# Mutating a minibinder against an antitoxin domain

The surface this binder covers is mostly helical, with a stretch of aromatic, leucine and methionine side chains alongside lysines and an aspartate-bearing turn. It belongs to an antitoxin Xre/MbcA/ParS-like toxin-binding domain-containing protein from Flavobacteriaceae.

Target sequence: MRKFTLSRKYFYLKYLAMTMTALMDNIPVTANPAWVIGYLNDGGFDTQHVNALKKISGANNNVLSEILGVTPKTFNAYSKDISKLKIDTKEHIILLLSLMKKGSEVFNDQEEFNEWLNSPNVFLDNKRPMEFLNTISGIKFIDSRLVAMEYGDNV

Starting minibinder, 94 residues: SRYTGLLLSLMEDLAEEDDEDLLRYLRRRLRSNGAFYALAPPEQVDRFIESVAETQGEDFAREEYELLQELRAGDVSIDEYVERLMAILARFGQ

Structure prediction before any mutation:
Amino acid sequence: MRKFTLSRKYFYLKYLAMTMTALMDNIPVTANPAWVIGYLNDGGFDTQHVNALKKISGANNNVLSEILGVTPKTFNAYSKDISKLKIDTKEHIILLLSLMKKGSEVFNDQEEFNEWLNSPNVFLDNKRPMEFLNTISGIKFIDSRLVAMEYGDNV
Amino acid sequence: SRYTGLLLSLMEDLAEEDDEDLLRYLRRRLRSNGAFYALAPPEQVDRFIESVAETQGEDFAREEYELLQELRAGDVSIDEYVERLMAILARFGQ
């Protein structure tokens, strides 16, 4: 097995750290379909999008796998190997990351947004906003609620 | 930034990888990053290259900028971009 010198490994890790500081900044707050399709077709999606979703959402793997419509075993494998992810699952993850970015901006706090996602909401028939995230239409619906909150509407 | 904890956690995970897995991940990150900056406005490219210069040095940043401009012009494919940037990284990292 070949090993890097410590100098080379450090050089690689510094470069990776710099590109990863931009990971969330490079995902648009409102991703249009043409952008998402182009980005995915050019190979823009990687394992760190999955890792970012796990860490930002604060949701356990059982919750995330349910949202994405896969088993927990399948979801856990995505952090190491995305070669078998379907393009619609990649799109779903990108849209969830975009929503997380928007929500943290609206609430000025990622943890407060996550709490809102997990709290029964009287304007949603006491459903949790998190329950809507298993479909693209549900994500768009929650996005529209966040837009309404920016204009001071109750949602 | 509101993502500092995420970035530190991701870097800790990567520091634990063996060298072959790190190279595989690095190629994927170069592809993902290149796909974004191939289409990004010039201002975003300039800010990225400034960050590269700050982190990896001005000579490395110049070589990456020149290669990225070839990708943006369509003179090299994304696959060629990734492998050439891997070679630049290896040379500057010794």
């Amino acid at each position: 097995m070949r090993k890097f010198t410590l100098s080379r490994k450090y050089f690689y890790l510094k470069y990776l750290a710099m590109t990863m500081t931009a990971l969330m900044d490079n995902i648009p707050v409102t991703a249009n379909p043409a952008w998402v399709i182009g980005y995915l077709n050019d190979g823009g999606f990687d394992t760190q999008h999955v890792n970012a979703l796990k860490k930002i959402s604060g949701a356990n793997n059982n919750v995330l796998s349910e949202i994405l419509g896969v088993t927990p075993k399948t979801f856990n494998a995505y952090s190491k190997d995305i070669s078998k992810l379907k393009i619609d699952t990649k799109e779903h993850i990108i849209l969830l990351l975009s929503l997380m970015k928007k929500g943290s901006e609206v609430f000025n706090d990622q943890e407060e947004f996550n709490e809102w996602l997990n709290s029964p909401n009287v304007f949603l028939d006491n459903k949790r906003p998190m329950e809507f995230l298993n479909t693209i239409s549900g994500i768009k619906f929650i996005d529209s609620r966040l837009v309404a909150m920016e204009y001071g509407d109750n949602v | 930034s509101r993502y500092t904890g995420l970035l530190l956690s991701l870097m800790e995970d990567l520091a634990e990888e063996d060298d072959e897995d790190l190279l595989r991940y690095l190629r994927r990150r170069l592809r993902s990053n290149g796909a974004f900056y191939a289409l990004a406005p010039p201002e975003q490219v300039d800010r990225f290259i400034e960050s590269v210069a700050e982190t990896q040095g001005e000579d490395f940043a110049r070589e990456e900028y020149e290669l990225l401009q070839e990708l943006r012009a369509g003179d090299v494919s994304i696959d060629e971009y990734v492998e050439r940037l891997m070679a630049i990284l290896a040379r500057f990292g010794q």

All structures here are computed models, and all binding outcomes are predictions drawn from them. Each candidate is made from, and compared with, the best design so far, called the parent.

## Methionine in place of Gln56

Binder Gln56, in helix 3, lies against target Phe11, Lys14 and Tyr15 and hydrogen-bonds to the backbone of both aromatic residues. In simulations, the candidate binds about as favorably as the parent, which is kept. Methionine touches the same residues without the hydrogen bonds, suggesting that packing can suffice here.

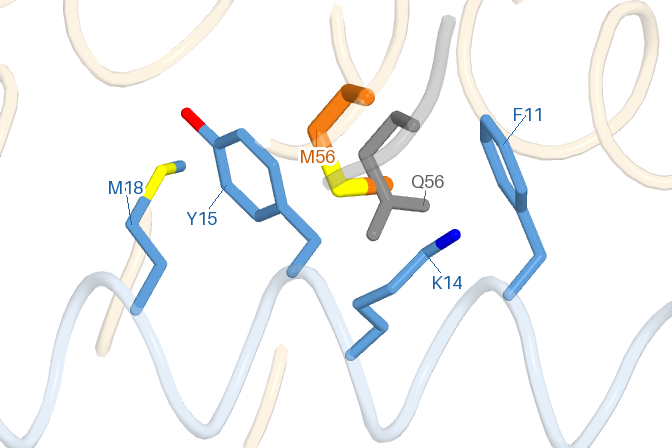
Methionine (orange) in place of Gln56 (gray), with target Phe11, Lys14, Tyr15 and Met18 (blue). Dashes in these pictures mark polar contacts in a single prediction; the description keeps to bonds found in a majority of the models.

## Tyrosine in place of Leu22, leucine in place of Glu64

Binder Leu22, in helix 2, touches target Phe4 and Lys9, while binder Glu64, in helix 4, hydrogen-bonds to target Tyr15. The prediction flags a large drop in affinity, and the pair is set aside. No reliable pose emerges. Crowding by tyrosine or loss of the hydrogen bond could be responsible, but the two cannot be separated.

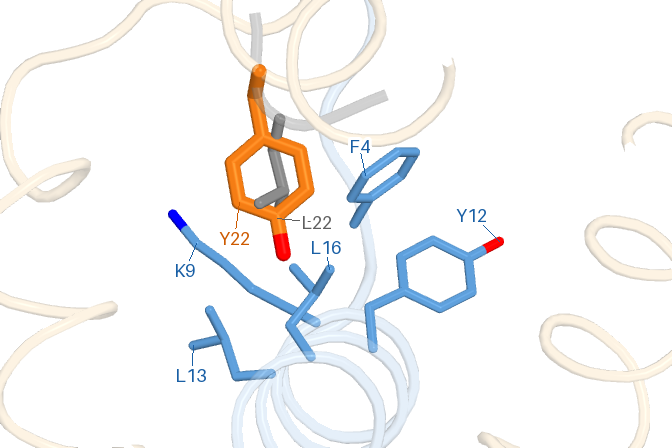
Tyrosine in place of Leu22, laid onto the parent's pose, with target Phe4, Lys9 and Tyr12.

## Valine in place of Arg2

Binder Arg2, in the opening loop, hydrogen-bonds to target Ser104. The binder bearing valine is predicted to stick about as well as the parent, which stays. Valine rests against target Ile56 instead, perhaps trading a polar contact for a comparable nonpolar one.

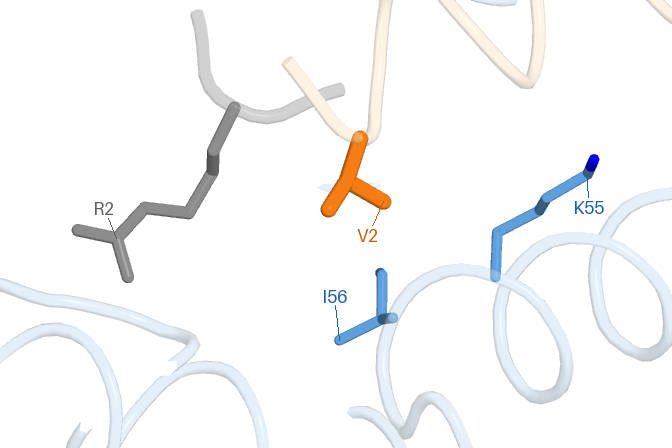
Valine in place of Arg2, with the parent laid onto the new pose beside target Lys55 and Ile56.

## Proline in place of Gln56

Binder Gln56 provides both packing and hydrogen bonds around target Phe11 and Tyr15. With proline, computed affinity falls steeply, and the parent stands. The complex cannot be modeled with confidence. Since methionine manages without the hydrogen bonds, the likelier cause is proline distorting helix 3 or lacking the reach to pack.

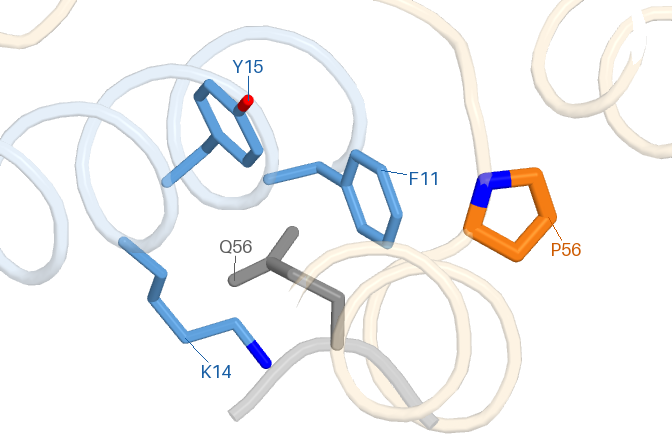
Proline in place of Gln56, laid onto the parent's pose, with target Phe11, Lys14 and Tyr15.

## Proline in place of Leu30, valine in place of Leu39

In binder helix 2, Leu30 contacts target Tyr15 and Leu39 grazes target Asp42. In simulations, this candidate binds far less favorably than the parent and is dropped. Its placement on the target is uncertain. Proline, which lacks the backbone hydrogen a helix uses for bonding, is the natural suspect, though neither mutation is tested alone.

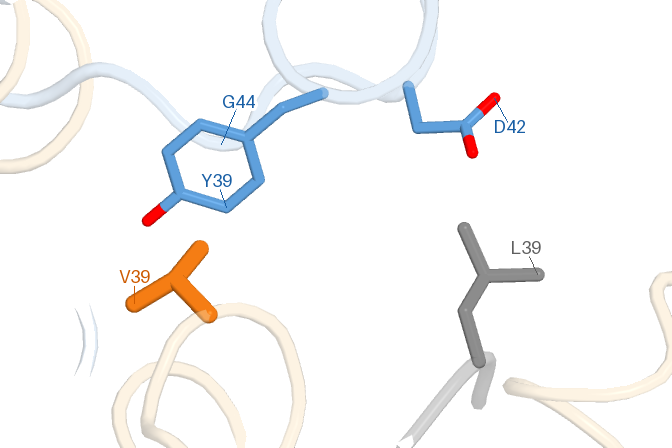
Valine in place of Leu39, laid onto the parent's pose, with target Tyr39, Asp42 and Gly44.

## Glutamate in place of Asn33

Binder Asn33, in helix 2, sits against target Thr19. Predicted affinity registers as roughly flat, leaving the parent unchanged. Glutamate touches and hydrogen-bonds to target Tyr15 instead, apparently an even exchange of partners.

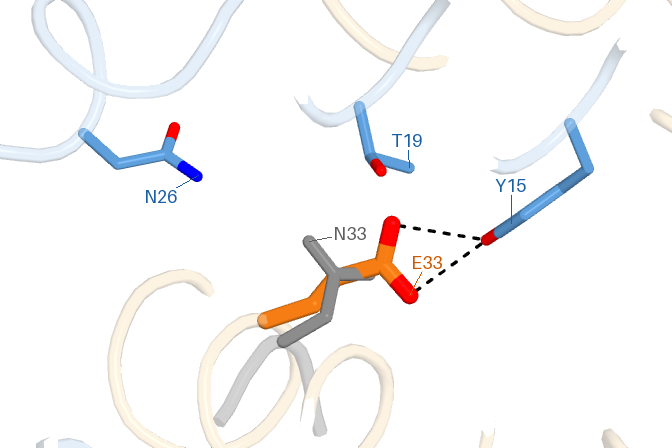
Glutamate in place of Asn33, with target Tyr15, Thr19 and Asn26.

## Tyrosine in place of Asp19, isoleucine in place of Val52

Binder Asp19, in helix 2, touches target Lys3 and Phe4 and hydrogen-bonds to the latter's backbone. Binder Val52, in helix 3, meets target Met18. The candidate is expected to stick about as well as the parent and is not adopted. Tyrosine moves to target Tyr12, while isoleucine adds target Tyr15. New packing may offset the lost hydrogen bond.

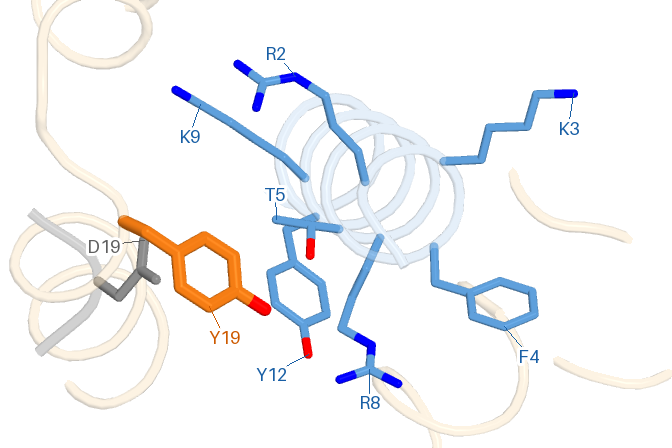
Tyrosine in place of Asp19, with target Lys3, Phe4, Lys9 and Tyr12.

## Tyrosine in place of Arg2

The parent still has its hydrogen bond from Arg2 to target Ser104. Under this mutation, modeled affinity holds about steady, so arginine remains. Tyrosine lies against target Lys55, Ile56 and Gln110. Three quite different side chains fare alike, which suggests an adaptable loop position.

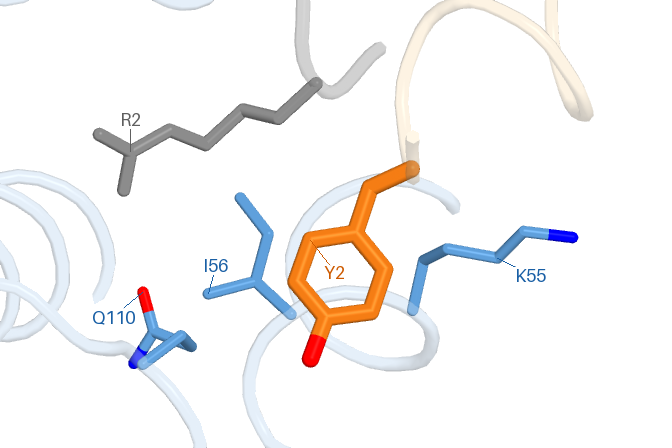
Tyrosine in place of Arg2, with the parent laid onto the new pose beside target Lys55, Ile56 and Gln110.

## Isoleucine in place of Leu6

Binder Leu6, in helix 1, nestles against target Ala52, Lys55 and Ile56. In simulations, the candidate binds far more favorably and becomes the parent.

Isoleucine keeps only target Lys55 in this model, so its own contacts do not explain the gain. Nearby, binder Tyr3 gains a hydrogen bond to target Gln110, and binder Leu7 reaches target Leu23 and Met24, although some contacts farther away lapse. Isoleucine branches closer to the backbone than leucine and may seat the helix differently.

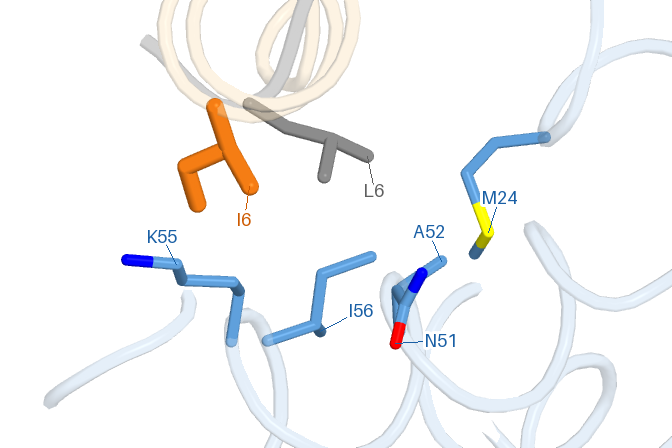
Isoleucine in place of Leu6, with target Met24, Ala52, Lys55 and Ile56.

## Lysine in place of Leu39

In the new parent, Leu39 of helix 2 leans on target Trp35. The prediction flags a rise in affinity, and lysine is carried forward. It lies against target Asp42 and forms a salt bridge with it, so charge pairing is a plausible cause. A new salt bridge between binder Asp13 and target Lys55 may also contribute.

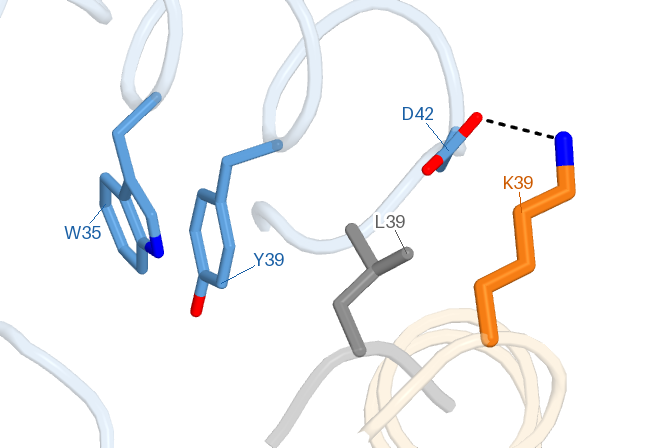
Lysine in place of Leu39, with target Trp35, Tyr39 and Asp42.

## Glycine in place of Leu7, valine in place of Leu30

Binder Leu7, in helix 1, contacts target Met20 and Ala52, and binder Leu30 contacts target Tyr15. The binder bearing both mutations is predicted to stick better and becomes the parent.

Glycine only skims target Ala17, Met20 and Thr21, and valine hardly reaches target Tyr15. However, binder Leu10 now meets target Ala52, and binder Leu14 meets target Met20. Removing bulk may let these leucines settle in, but neither mutation can be credited alone.

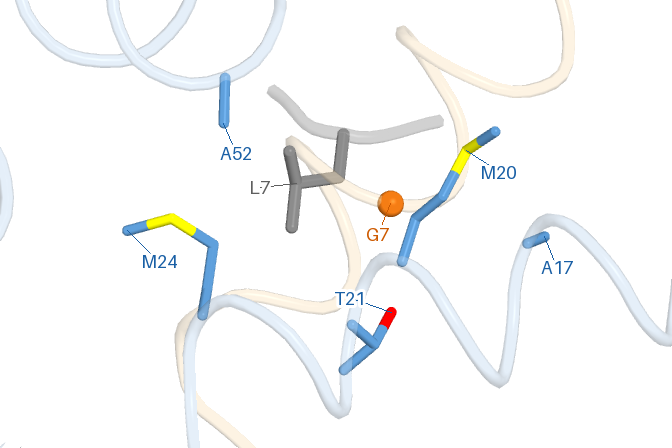
Glycine in place of Leu7, with target Ala17, Met20, Thr21 and Ala52.

## Methionine in place of Tyr3, glutamate in place of Leu85

Binder Tyr3, in the opening loop, rests on target Met24 and Lys101, while binder Leu85, in helix 5, brushes target Tyr15. Under these mutations, predicted affinity goes down, and neither is kept. Methionine touches target Met24 and Ile56, and glutamate hydrogen-bonds to target Tyr15. Losing the aromatic ring or partly burying a charge may cost more than that bond returns.

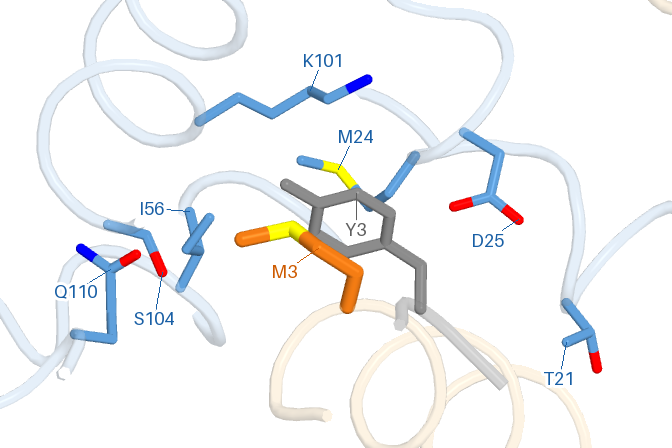
Methionine in place of Tyr3, with target Met24, Ile56 and Lys101.

## Isoleucine in place of Leu23

Binder Leu23, in helix 2, touches target Phe4. In simulations, the candidate binds about as favorably as the parent, which is retained. Isoleucine keeps that contact and adds target Tyr12, so either nonpolar shape seems to suit these rings.

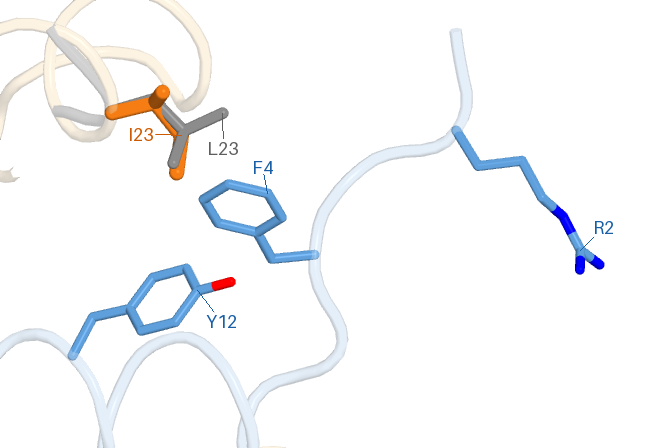
Isoleucine in place of Leu23, with target Arg2, Phe4 and Tyr12.

## Glutamate in place of Tyr25

Binder Tyr25, in helix 2, makes only glancing contact with target Leu16, Thr47, Gln48, Ser79 and Lys80. Computed affinity is flagged as lower, so tyrosine stays. Glutamate hydrogen-bonds to target Thr47 and Gln48, but the salt bridge from binder Lys39 to target Asp42 disappears. That loss, or the cost of stripping water from a carboxylate, may outweigh the new bonds.

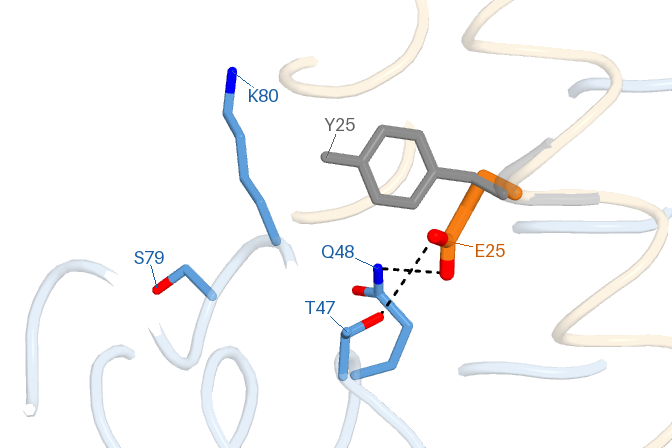
Glutamate in place of Tyr25, with target Thr47, Gln48, Ser79 and Lys80.

## Histidine in place of Phe92, alanine in place of Gly93

In binder helix 5, Phe92 meets target Phe11, and Gly93 shares a backbone hydrogen bond with target Arg8. The candidate is predicted to stick about as well as the parent and does not replace it. Histidine retains the ring contact, and alanine touches target Arg8, Phe11 and Tyr12. Contacts lost by binder Leu14 and Leu89 may cancel any benefit.

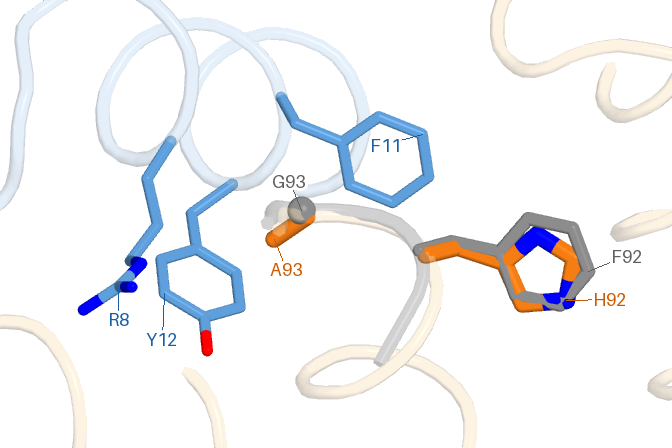
Histidine in place of Phe92 and alanine in place of Gly93, with target Arg8, Phe11 and Tyr12.

## Valine in place of Leu26, isoleucine in place of Phe60

Binder Leu26, in helix 2, contacts target Tyr12 and Leu16, while binder Phe60, in helix 4, contacts target Phe11 and Tyr15. With both mutations, modeled affinity holds roughly steady, and the parent stands. Valine keeps both partners, whereas isoleucine keeps only target Phe11. Smaller nonpolar residues seem tolerated, perhaps helped by new contacts from binder Arg29.

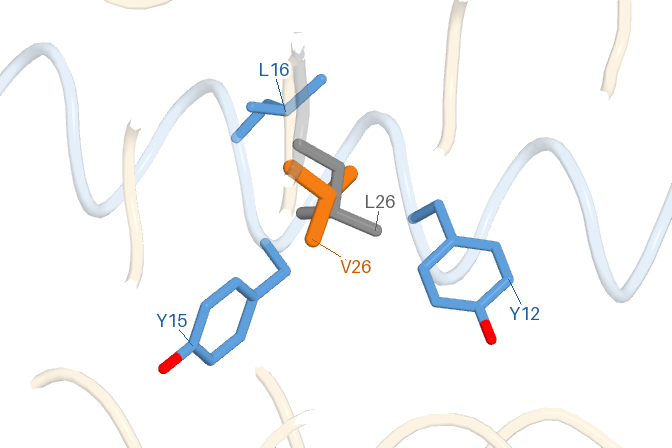
Valine in place of Leu26, with target Tyr12, Tyr15 and Leu16.

## Isoleucine in place of Val30

Binder Val30 sits just within reach of target Tyr15. In simulations, the candidate binds about as favorably as the parent, so valine remains. Isoleucine restores fuller contact with the ring, suggesting that this contact contributes little.

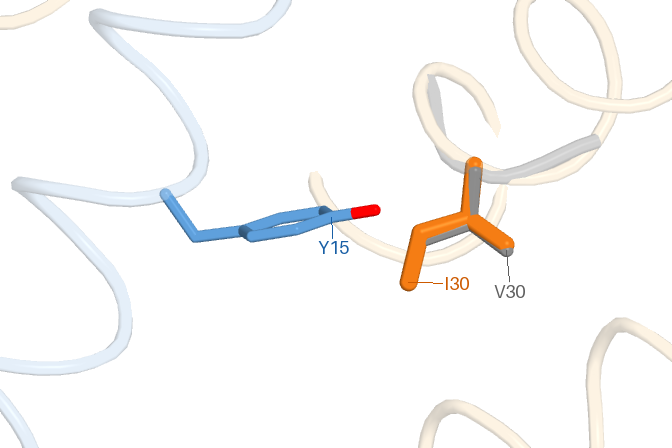
Isoleucine in place of Val30, with target Tyr15.

## Tyrosine in place of Leu23

The parent's Leu23 lies against target Phe4. Predicted affinity reads as essentially flat, and leucine is kept. Tyrosine touches target Arg2 as well as Phe4, and binder Glu20 forms a salt bridge with that arginine. These additions involve a target loop that may be too mobile or exposed to reward them.

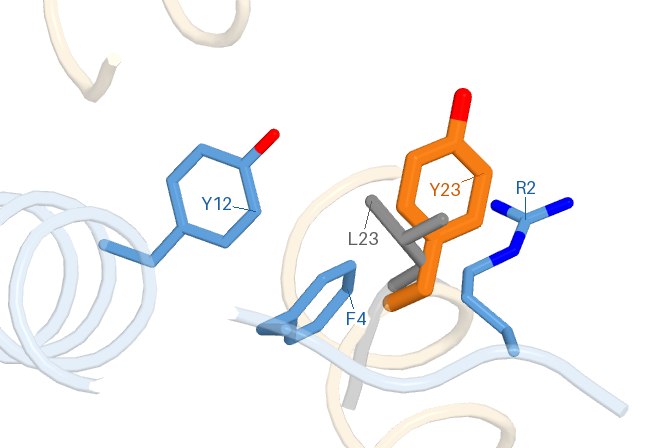
Tyrosine in place of Leu23, with target Arg2, Phe4 and Tyr12.

## The highest-ranked design

The best design carries isoleucine in place of Leu6, glycine in place of Leu7, valine in place of Leu30 and lysine in place of Leu39. It is predicted to bind far better than the start, and its interface is modeled with confidence.

Final sequence: SRYTGIGLSLMEDLAEEDDEDLLRYLRRRVRSNGAFYAKAPPEQVDRFIESVAETQGEDFAREEYELLQELRAGDVSIDEYVERLMAILARFGQ

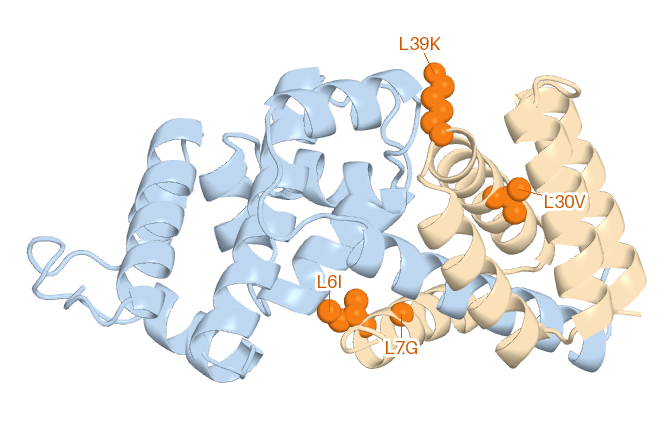
The whole final complex, with the target pale blue, the binder pale orange and side chains that differ from the start as orange spheres.

## What this target wants from a binder

The predictions favor broad nonpolar coverage of the target helix that includes Phe11 through Met24. Binder Leu26, Gln56, Phe60, Leu89 and Phe92 surround target Phe11, Tyr12 and Tyr15. Binder Phe48 and Val52 cover target Met18, while binder Leu10 and Leu14 cover target Met20. Several of these positions are never mutated, so their importance is inferred from contacts alone.

The clearest predicted preferences are isoleucine at binder position 6, beside target Lys55 and Ile56, and lysine at binder position 39, opposite target Asp42. Glycine at 7 and valine at 30 are favored as a pair, with isoleucine serving about equally at 30. Binder position 56 accepts a long, flexible glutamine or methionine, position 23 accepts leucine, isoleucine or tyrosine, and position 2 accepts varied chemistry.

The predictions argue against proline in the binder's interface helices, directly at 56 and tentatively at 30, and against glutamate at 25. They also disfavor tyrosine at 22 combined with leucine at 64, and methionine at 3 combined with glutamate at 85. An added hydrogen bond is not enough to justify a mutation: each glutamate introduced here makes at least one, yet none of those candidates improves predicted binding.